Biochemist: The target is a D-isomer specific 2-hydroxyacid dehydrogenase catalytic domain-containing protein: MKVVAYSIKSFEKEPLAIANHKKHEITLISNVLSTDTVSYAAGKEAVIVFEDDIVSADVIGKLADLGVKYIATRSVSTAHIDQDAAAKRAMRIASVPVTALHRLSNSELPMALAEETIINLDKWQQKRCLGQACVCSKACDKVKPTASAHHSAHTHEH

The starting antibody Fv, with its heavy (HC) and light (LC) chains each numbered sequentially, is: VH: QVQLVQSGAEMKKPGSSVKVSCKASGGTYTLPYTDWVRQAPGQGLEWMGGITVFFGSAKYAEKFQGRLTITADRATNTAYMELSSLRFEDTAIYYCARSDRDSPDGVDMVYWGQGTLVTVSS VL: DIVMTQSPLSLPVTPGEPASISCRSNQSLLYIDGISLLNWYLQRPGQSPQVLIYFASIRAPGVPDRFSGSGSGTDFTLKISRVEAEDVGVYYCMQDLEEPFTFGPGTKVDIK

Backbone model:
């Protein structure tokens, strides 16, 4: 998957590289996502954001016009993302499940946030349900057993 | 799908030590917890401690502090427990269990090894 | 330490009948967003424990829908709507909110 990650700090670069294992083509930039920086998402399928990135309806419109399909925030909170605007443009949103962070010390959080974010990208690429990471009202990605199939053109159908 | 394979059964004398291994295969995570849980004959489950294999940060139940050492080898994705100064009441099945961080998210003790019987007798 | 209790400790059942197991903690197991960090495990005779329910109410993948969990905070219930022969074993609740993680004493479910 071709991806741009906004608001990246120096300490996040290695955790993201380790979690990614060269699976996705991730461009890392330190700029916050805004109407002035949204053009860095040209040619990308997904954006990775953080709480500093205000993903307003205007930003979402521009992302959708560039062909971006996925917004992954490397945070538990999604308050910075206009969910209704994303839904209107058929964009999908994922966050970090809060339970994935229990037991962790502060020094372990950058690696955990990176891993959960990459897992969400992997699941989208594999057309799998996100479970509790899904920022949508659909029940397809709850932790229901998928004994034989179901979500996606293929995960739903298989 | 994560599989956990533990080392074989051990016969030990009081005062000796035992080291049990737990090798994981499968999964895509670098940050799973591996926990150790024991079960004495006819008894319930007792958490002993755990480790993040990636960081090597071990935690212990107070009961085992000073006798239990939990370590990990990141290169082989293997966790170890070593219990020293063995007593007759340490006779138990020792399980390793691993968290899941793929689906479902952040749940502890989802995948379990087959167990390792440690018998302490003279 | 968080103390976990279970009731009953022994539960003889007839196949096809419902079963209900209670678990109680001496402290709230509520985490963030109203999630209770309580798991249910089944240990069948001669086998390793198997997770059935996590976060009090969510079935693990591959677990039949005759198993359900409910409750929040300090009081939790596992129900089996229709017991089958393969459901024989010991059921444990476990909290992973706070170290040391602790299990209930177990409920042995057996055929009458």
């Amino acid at each position: 998957m071709k991806v741009v990650a906004y608001s990246i700090k120096s300490f996040e670069k290695e955790p993201l590289a380790i979690a990614n294992h060269k699976k996705h083509e991730i461009t890392l930039i330190s700029n916050v996502l805004s109407t002035d920086t949204v053009s860095y998402a040209a040619g990308k399928e997904a954006v990775i954001v953080f709480e500093d990135d205000i993903v307003s309806a205007d930003v979402i419109g521009k992302l959708a016009d560039l062909g971006v399909k996925y917004i992954a925030t490397r945070s538990v909170s999604t308050a910075h993302i206009d969910q209704d605007a994303a839904a209107k443009r058929a964009m999908r949103i994922a966050s970090v499940p809060v339970t994935a962070l229990h037991r962790l010390s502060n020094s372990e959080l950058p690696m955990a946030l990176a891993e959960e974010t990459i897992i969400n990208l992997d699941k989208w690429q594999q057309k799998r349900c996100l479970g509790q990471a899904c920022v949508c009202s659909k029940a397809c990605d709850k932790v229901k057993p998928t004994a034989s199939a179901h979500h996606s053109a293929h995960t739903h159908e298989h | 799908q994560v599989q956990l394979v533990q080392s074989g059964a051990e016969m030990k004398k009081p005062g000796s030590s035992v080291k049990v291994s737990c090798k994981a295969s499968g999964g895509t995570y670098t940050l799973p917890y591996t926990d150790w849980v024991r079960q004495a004959p006819g008894q319930g489950l007792e958490w002993m401690g755990g480790i993040t294999v990636f960081f090597g940060s071990a935690k212990y139940a107070e009961k085992f502090q000073g006798r239990l050492t939990i370590t990990a080898d990141r290169a082989t994705n293997t966790a170890y427990m070593e219990l020293s100064s063995l007593r007759f009441e340490d006779t138990a099945i020792y399980y390793c269990a691993r968290s899941d961080r793929d689906s479902p998210d952040g749940v502890d003790m989802v995948y379990w090894g087959q167990g390792t019987l440690v018998t302490v007798s003279s | 330490d968080i103390v976990m209790t279970q009731s009953p400790l022994s539960l003889p059942v007839t196949p096809g009948e419902p079963a209900s197991i209670s678990c109680r903690s001496n402290q709230s197991l509520l985490y963030i967003d109203g999630i209770s960090l309580l798991n249910w495990y089944l240990q069948r005779p001669g086998q390793s424990p198997q997770v059935l329910i996590y976060f009090a109410s969510i079935r693990a993948p591959g677990v039949p829908d005759r198993f359900s969990g409910s409750g929040s905070g300090t009081d939790f219930t596992l129900k089996i709507s229709r017991v089958e022969a393969e459901d024989v074993g010991v059921y444990y609740c476990m909290q992973d909110l706070e170290e040391p993680f602790t299990f209930g004493p177990g409920t042995k479910v057996d055929i009458k």

Structural biologist: Every structure and effect here is computed rather than measured.

Biochemist: Does HC Leu31→Lys + LC Leu37→Pro reduce binding to the target?

Structural biologist: Yes, predicted binding drops sharply. HC Leu31 lies against target Met111 and Ala112, its backbone hydrogen-bonded to Glu115, while LC Leu37 touches target His102. The variant has no reliable docked arrangement. Charge on a hydrophobic patch or proline distorting a loop could each be responsible.

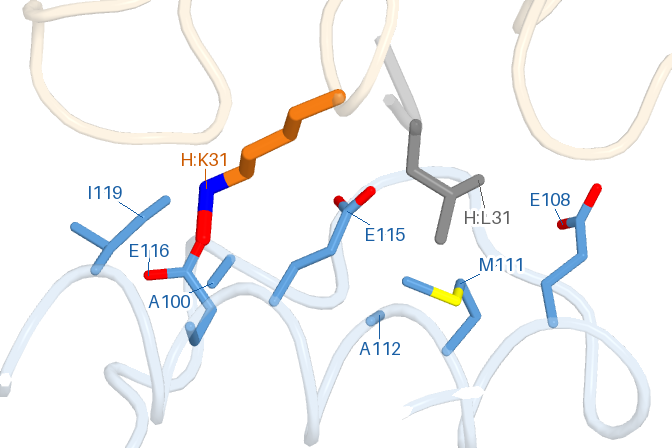
HC Leu31→Lys near target Met111, Ala112 and Glu115, with the old side chain gray, the new one orange and target residues blue. Here and below, any dashes link polar atoms that lie close in one sampled model; the discussion ignores those that don't recur across predictions.

Biochemist: Would the antibody bind better or worse after HC Asp35→Tyr?

Structural biologist: Much worse, the model suggests. Asp35 forms a salt bridge with target Arg103, and with tyrosine the complex cannot be placed with confidence. A bulky, neutral ring probably both removes the charge pairing and crowds the arginine.

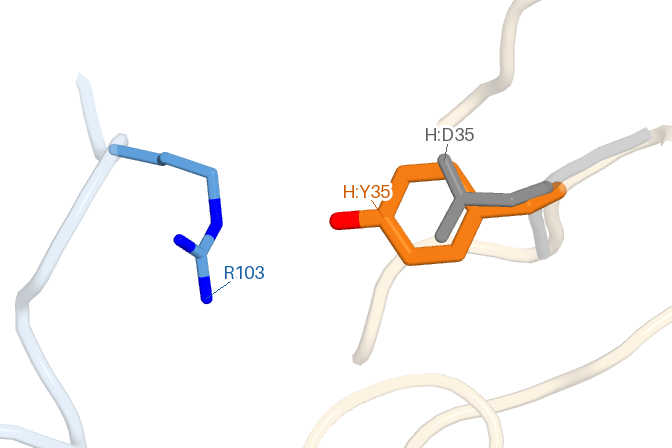
HC Asp35→Tyr with target Arg103.

Biochemist: Is the LC Asp33→Tyr variant worse at binding than the parent sequence?

Structural biologist: Yes, it is predicted to be worse. Aspartate only grazes target Val98, whereas tyrosine rests against Val76 and Val98. However, HC Leu31 loses its backbone hydrogen bond to target Glu115, so the added contact may come at a cost elsewhere.

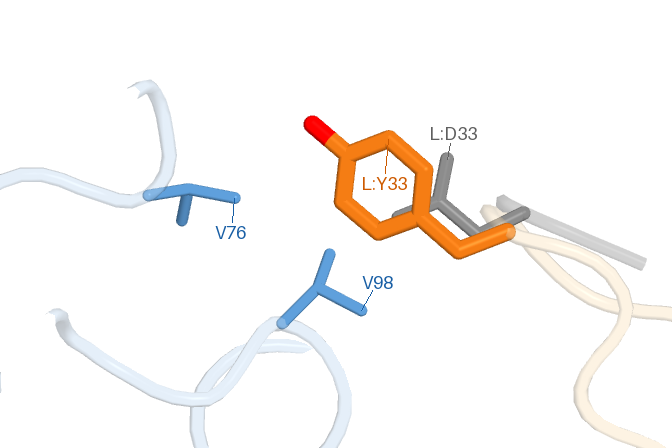
LC Asp33→Tyr with target Val76 and Val98.

Biochemist: Does HC Phe55→Asn + LC Tyr31→Ser reduce binding?

Structural biologist: Yes, greatly, in the prediction. HC Phe55 covers target Glu108 and Met111, but asparagine keeps only Glu108. LC Tyr31 spans target Val98, Thr99 and His102, where serine makes no lasting contact. Losing aromatic surface is the likely cause, though I cannot divide the blame between the rings.

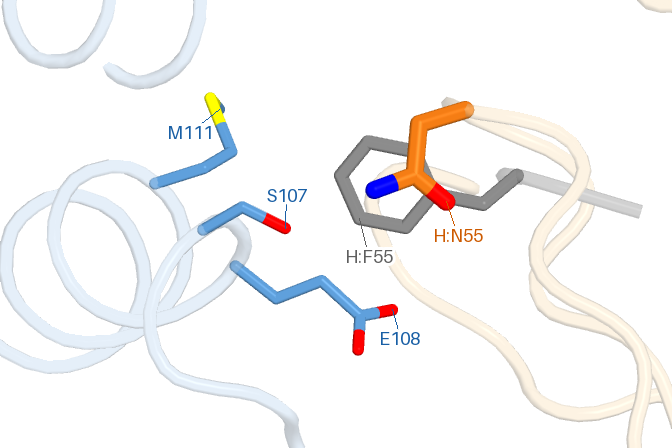
HC Phe55→Asn with target Ser107, Glu108 and Met111.

Biochemist: Better or worse after HC Arg101→Lys?

Structural biologist: Neither, predicted binding is similar. Arginine's salt bridge to target Glu116 disappears, and lysine just brushes Ile119. The antibody resettles, with HC Gly106 and LC Leu97 gaining backbone hydrogen bonds to target His102, which may compensate. The parent sequence stays.

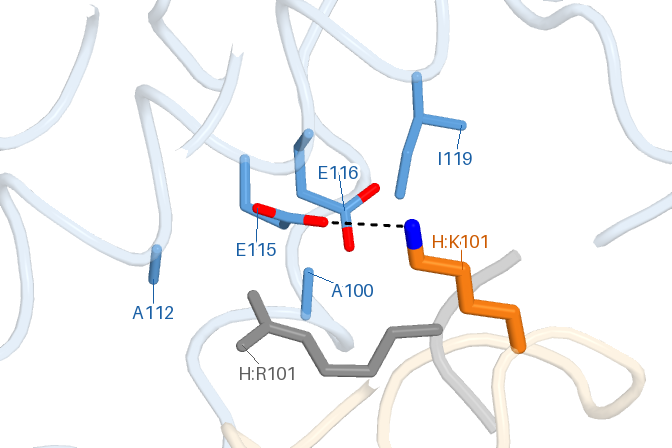
HC Arg101→Lys near target Glu116 and Ile119.

Biochemist: Is the HC Thr30→Ile + HC Tyr33→Ile variant worse than the parent sequence?

Structural biologist: No, it is predicted to bind better. At position 30, isoleucine gives up threonine's side-chain hydrogen bond to target Glu115, keeps the backbone one, and nestles against Ile18, Ala19 and Met111. At 33, isoleucine still touches target Arg103 but loses tyrosine's hydrogen bond to that backbone and its contact with Leu104. Filling the hydrophobic patch plausibly helps, but neither replacement is tried alone. Both enter the parent sequence.

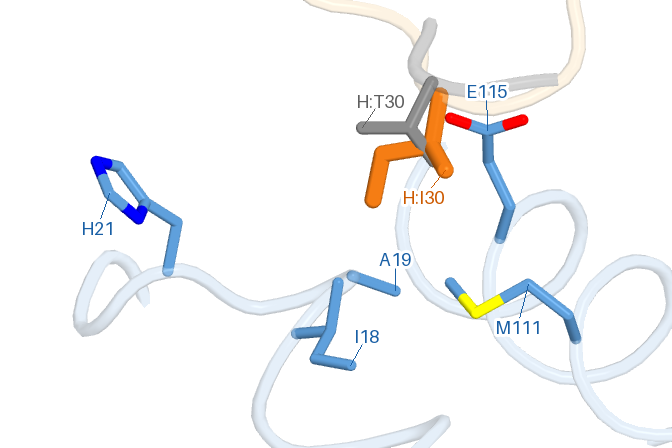
HC Thr30→Ile with target Ile18, Ala19, Met111 and Glu115.

Biochemist: Does HC Arg101→Tyr reduce binding?

Structural biologist: Yes, the model expects a reduction. In this parent sequence, arginine pairs with target Glu116 and hydrogen-bonds to the Ala100 backbone. Tyrosine does neither and merely skims Ile119. Unlike lysine, it also gives up the positive charge, which may matter beside a glutamate.

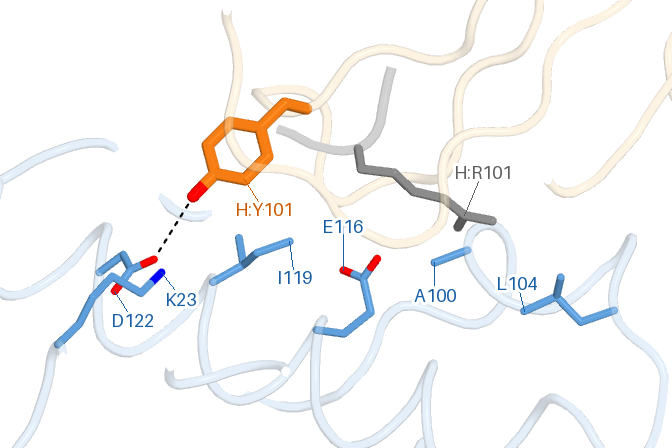
HC Arg101→Tyr near target Ala100, Glu116 and Ile119.

Biochemist: Would it bind better or worse after HC Gly106→Ser?

Structural biologist: Better, by prediction. Glycine lightly touches target Thr99, Ala100 and His102, while serine sits against Ala100. As the antibody repositions, HC Arg101 trades its Ala100 hydrogen bond for contact with target Ile119, and HC Asp102 swaps its salt bridge with target Arg128 for a backbone hydrogen bond. Serine may fill a small gap or steady the loop. It joins the parent sequence.

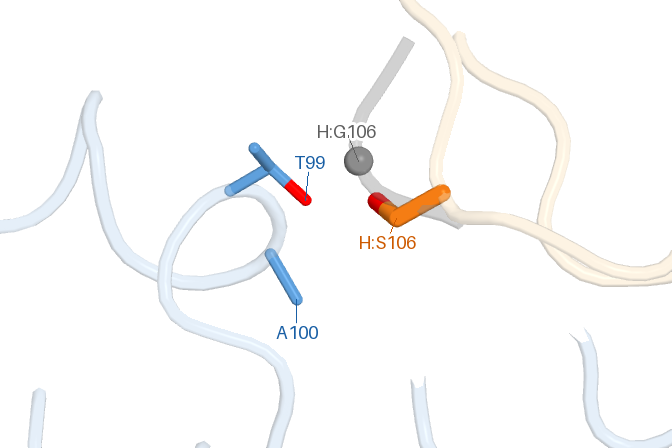
HC Gly106→Ser with target Thr99 and Ala100.

Biochemist: With that serine present, is the HC Arg101→Tyr variant worse than the parent sequence?

Structural biologist: Yes, far worse in the model. Tyrosine meets target Ala100 instead of Glu116 and Ile119. The binding geometry changes, and HC Ile30 comes away from target Ile18, Ala19 and Met111. That disruption of another loop may explain the larger penalty.

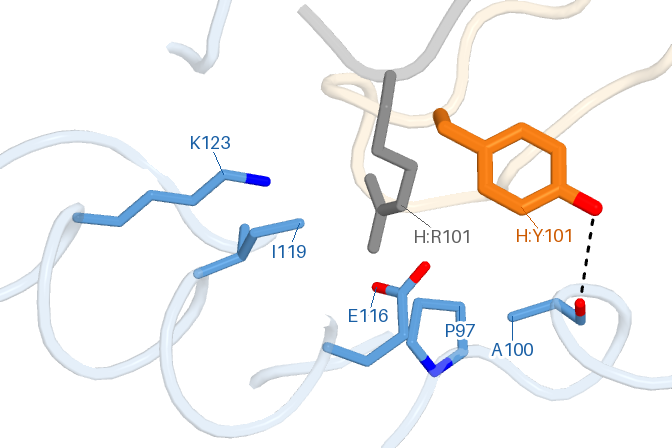
HC Arg101→Tyr near target Ala100, Glu116, Ile119 and Lys123.

Biochemist: Does LC Asp33→Asn reduce binding?

Structural biologist: No, predicted binding holds. Both residues lie against target Val98, although the antibody moves and HC Arg101 leaves target Ile119. Given the earlier tyrosine result, size seems to matter more here than charge. Aspartate is retained.

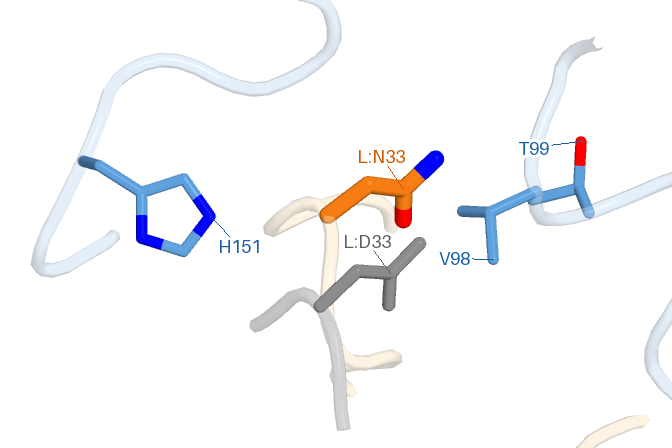
LC Asp33→Asn near target Val98 and Thr99.

Biochemist: Better or worse after HC Thr52→Ile?

Structural biologist: Neither, it is expected to be similar. Threonine is at the fringe of target Leu104 and Glu108. Isoleucine makes fuller contact with Leu104 as the complex adjusts, but this hydrophobic match brings no clear gain, so threonine stays.

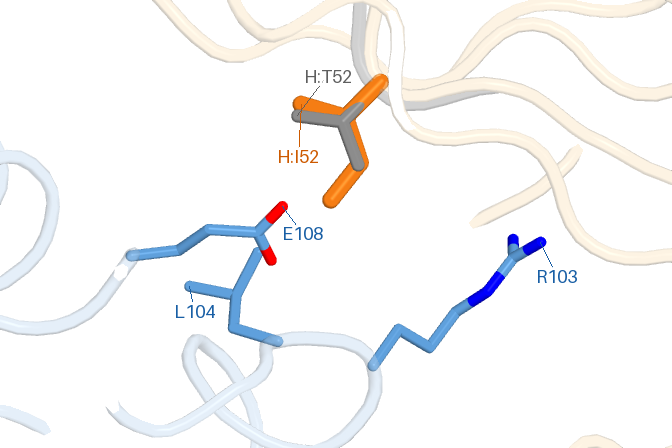
HC Thr52→Ile with target Arg103, Leu104 and Glu108.

Biochemist: Is the LC Arg59→Leu variant worse than the parent sequence?

Structural biologist: No, it is computed to be equivalent. Neither side chain engages the target consistently, so removing the charge presumably costs little.

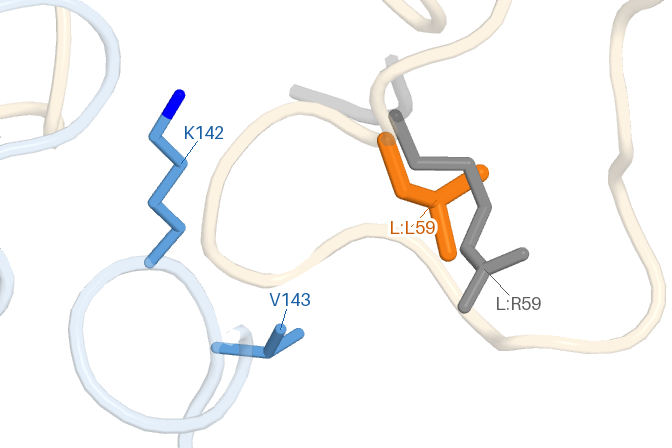
LC Arg59→Leu with target Lys142 and Val143.

Biochemist: Does HC Ser103→Tyr + LC Arg59→Glu reduce binding?

Structural biologist: No, it holds in the prediction. HC position 103 hydrogen-bonds to target Lys123 through its own backbone, which tyrosine can do as well as serine. LC position 59 stays disengaged with its charge reversed. Neither replacement is kept.

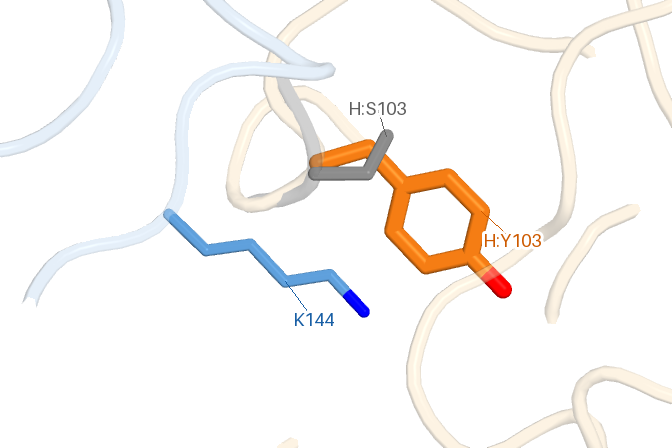
HC Ser103→Tyr with target Lys144.

Biochemist: Would it bind better or worse after HC Thr52→Ile + HC Asp105→Gly?

Structural biologist: Neither, modelled binding is about the same. Ile52 again reaches target Leu104. Glycine loses aspartate's hydrogen bond to the target Gln132 backbone, leaving only glancing contacts. In the altered arrangement, neighboring HC residues lose backbone bonds to target Lys123 and Arg128, while HC Ser106 gains one to target Thr99. Since Ile52 alone is neutral, Asp105 looks dispensable, but the parent sequence is unchanged.

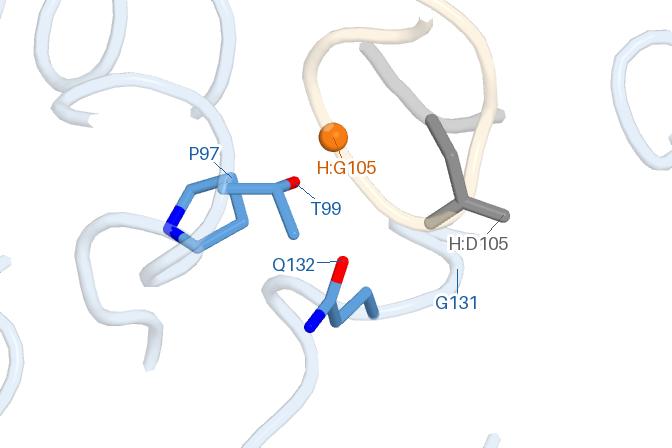
HC Asp105→Gly with target Pro97, Thr99 and Gln132.

Biochemist: Is the HC Arg101→Asp + LC Arg59→Trp variant worse than the parent sequence?

Structural biologist: Yes, the prediction is worse. HC Asp101 loses arginine's contacts with target Glu116 and Ile119, and the antibody shifts. LC Trp59 only grazes target Ala153. I suspect the aspartate, since it could repel Glu116 and LC position 59 tolerates other replacements, but the two are not separated.

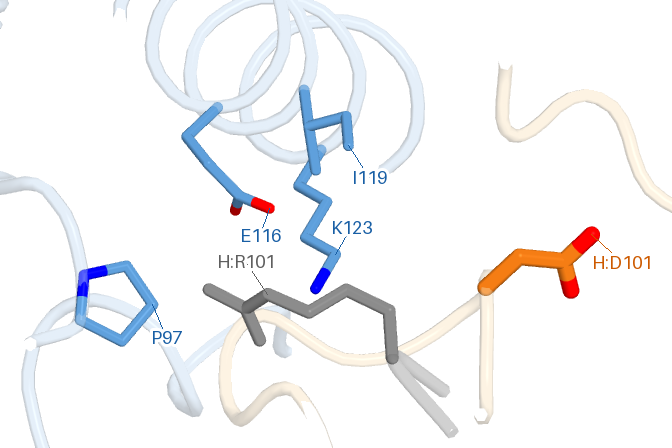
HC Arg101→Asp with target Glu116, Ile119 and Lys123.

Biochemist: Does LC Arg59→Met reduce binding?

Structural biologist: No, binding is predicted to hold. Methionine, like arginine, finds no stable partner on the target, so arginine remains.

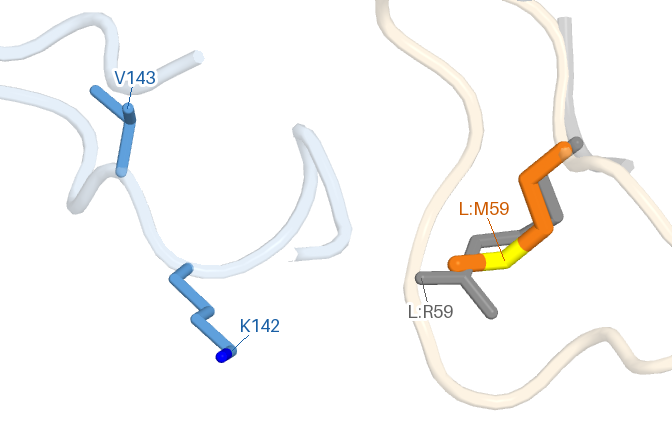
LC Arg59→Met with target Lys142 and Val143.

Biochemist: Which design is best overall?

Structural biologist: The one carrying HC Thr30→Ile + HC Tyr33→Ile + HC Gly106→Ser. It has a confidently modelled interface and is predicted to bind far better than the start: VH: QVQLVQSGAEMKKPGSSVKVSCKASGGTYILPITDWVRQAPGQGLEWMGGITVFFGSAKYAEKFQGRLTITADRATNTAYMELSSLRFEDTAIYYCARSDRDSPDSVDMVYWGQGTLVTVSS VL: DIVMTQSPLSLPVTPGEPASISCRSNQSLLYIDGISLLNWYLQRPGQSPQVLIYFASIRAPGVPDRFSGSGSGTDFTLKISRVEAEDVGVYYCMQDLEEPFTFGPGTKVDIK

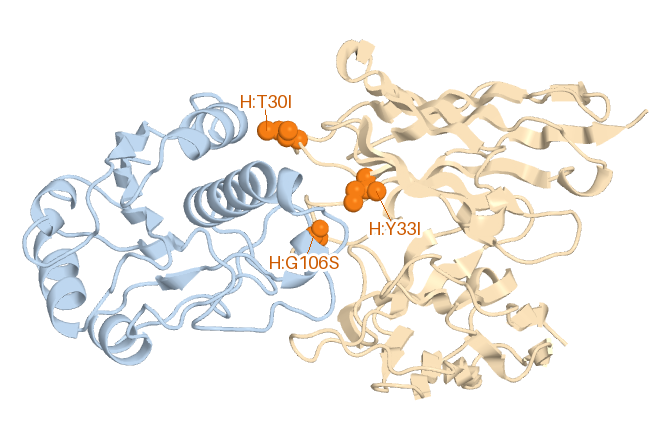
The whole final complex, with the target pale blue, the antibody pale orange and side chains that differ from the start as orange spheres.

Biochemist: What does this target want from a binder?

Structural biologist: The predictions favor hydrophobic side chains over target Ile18, Ala19, Met111 and Ala112, supplied by HC Ile30, Leu31, Phe54 and Phe55, with backbone hydrogen bonds from Ile30 and Leu31 to target Glu115. They favor acidic partners for target Arg103, namely HC Asp35 and Asp108, with HC Ile33 and LC Phe101 alongside. LC Tyr31 provides aromatic cover for target Val98, Thr99 and His102. A long, positive side chain suits HC position 101 near target Glu116, and serine improves on glycine at HC 106 beside target Ala100.

They argue against tyrosine at HC 35, HC 101 or LC 33, and probably an acid at HC 101. Lysine at HC 31 with proline at LC 37 also fares badly, as does removing the rings at HC 55 and LC 31 together. HC 52, 103 and 105 and LC 59 appear tolerant, but the replacements tried there offer no predicted gain.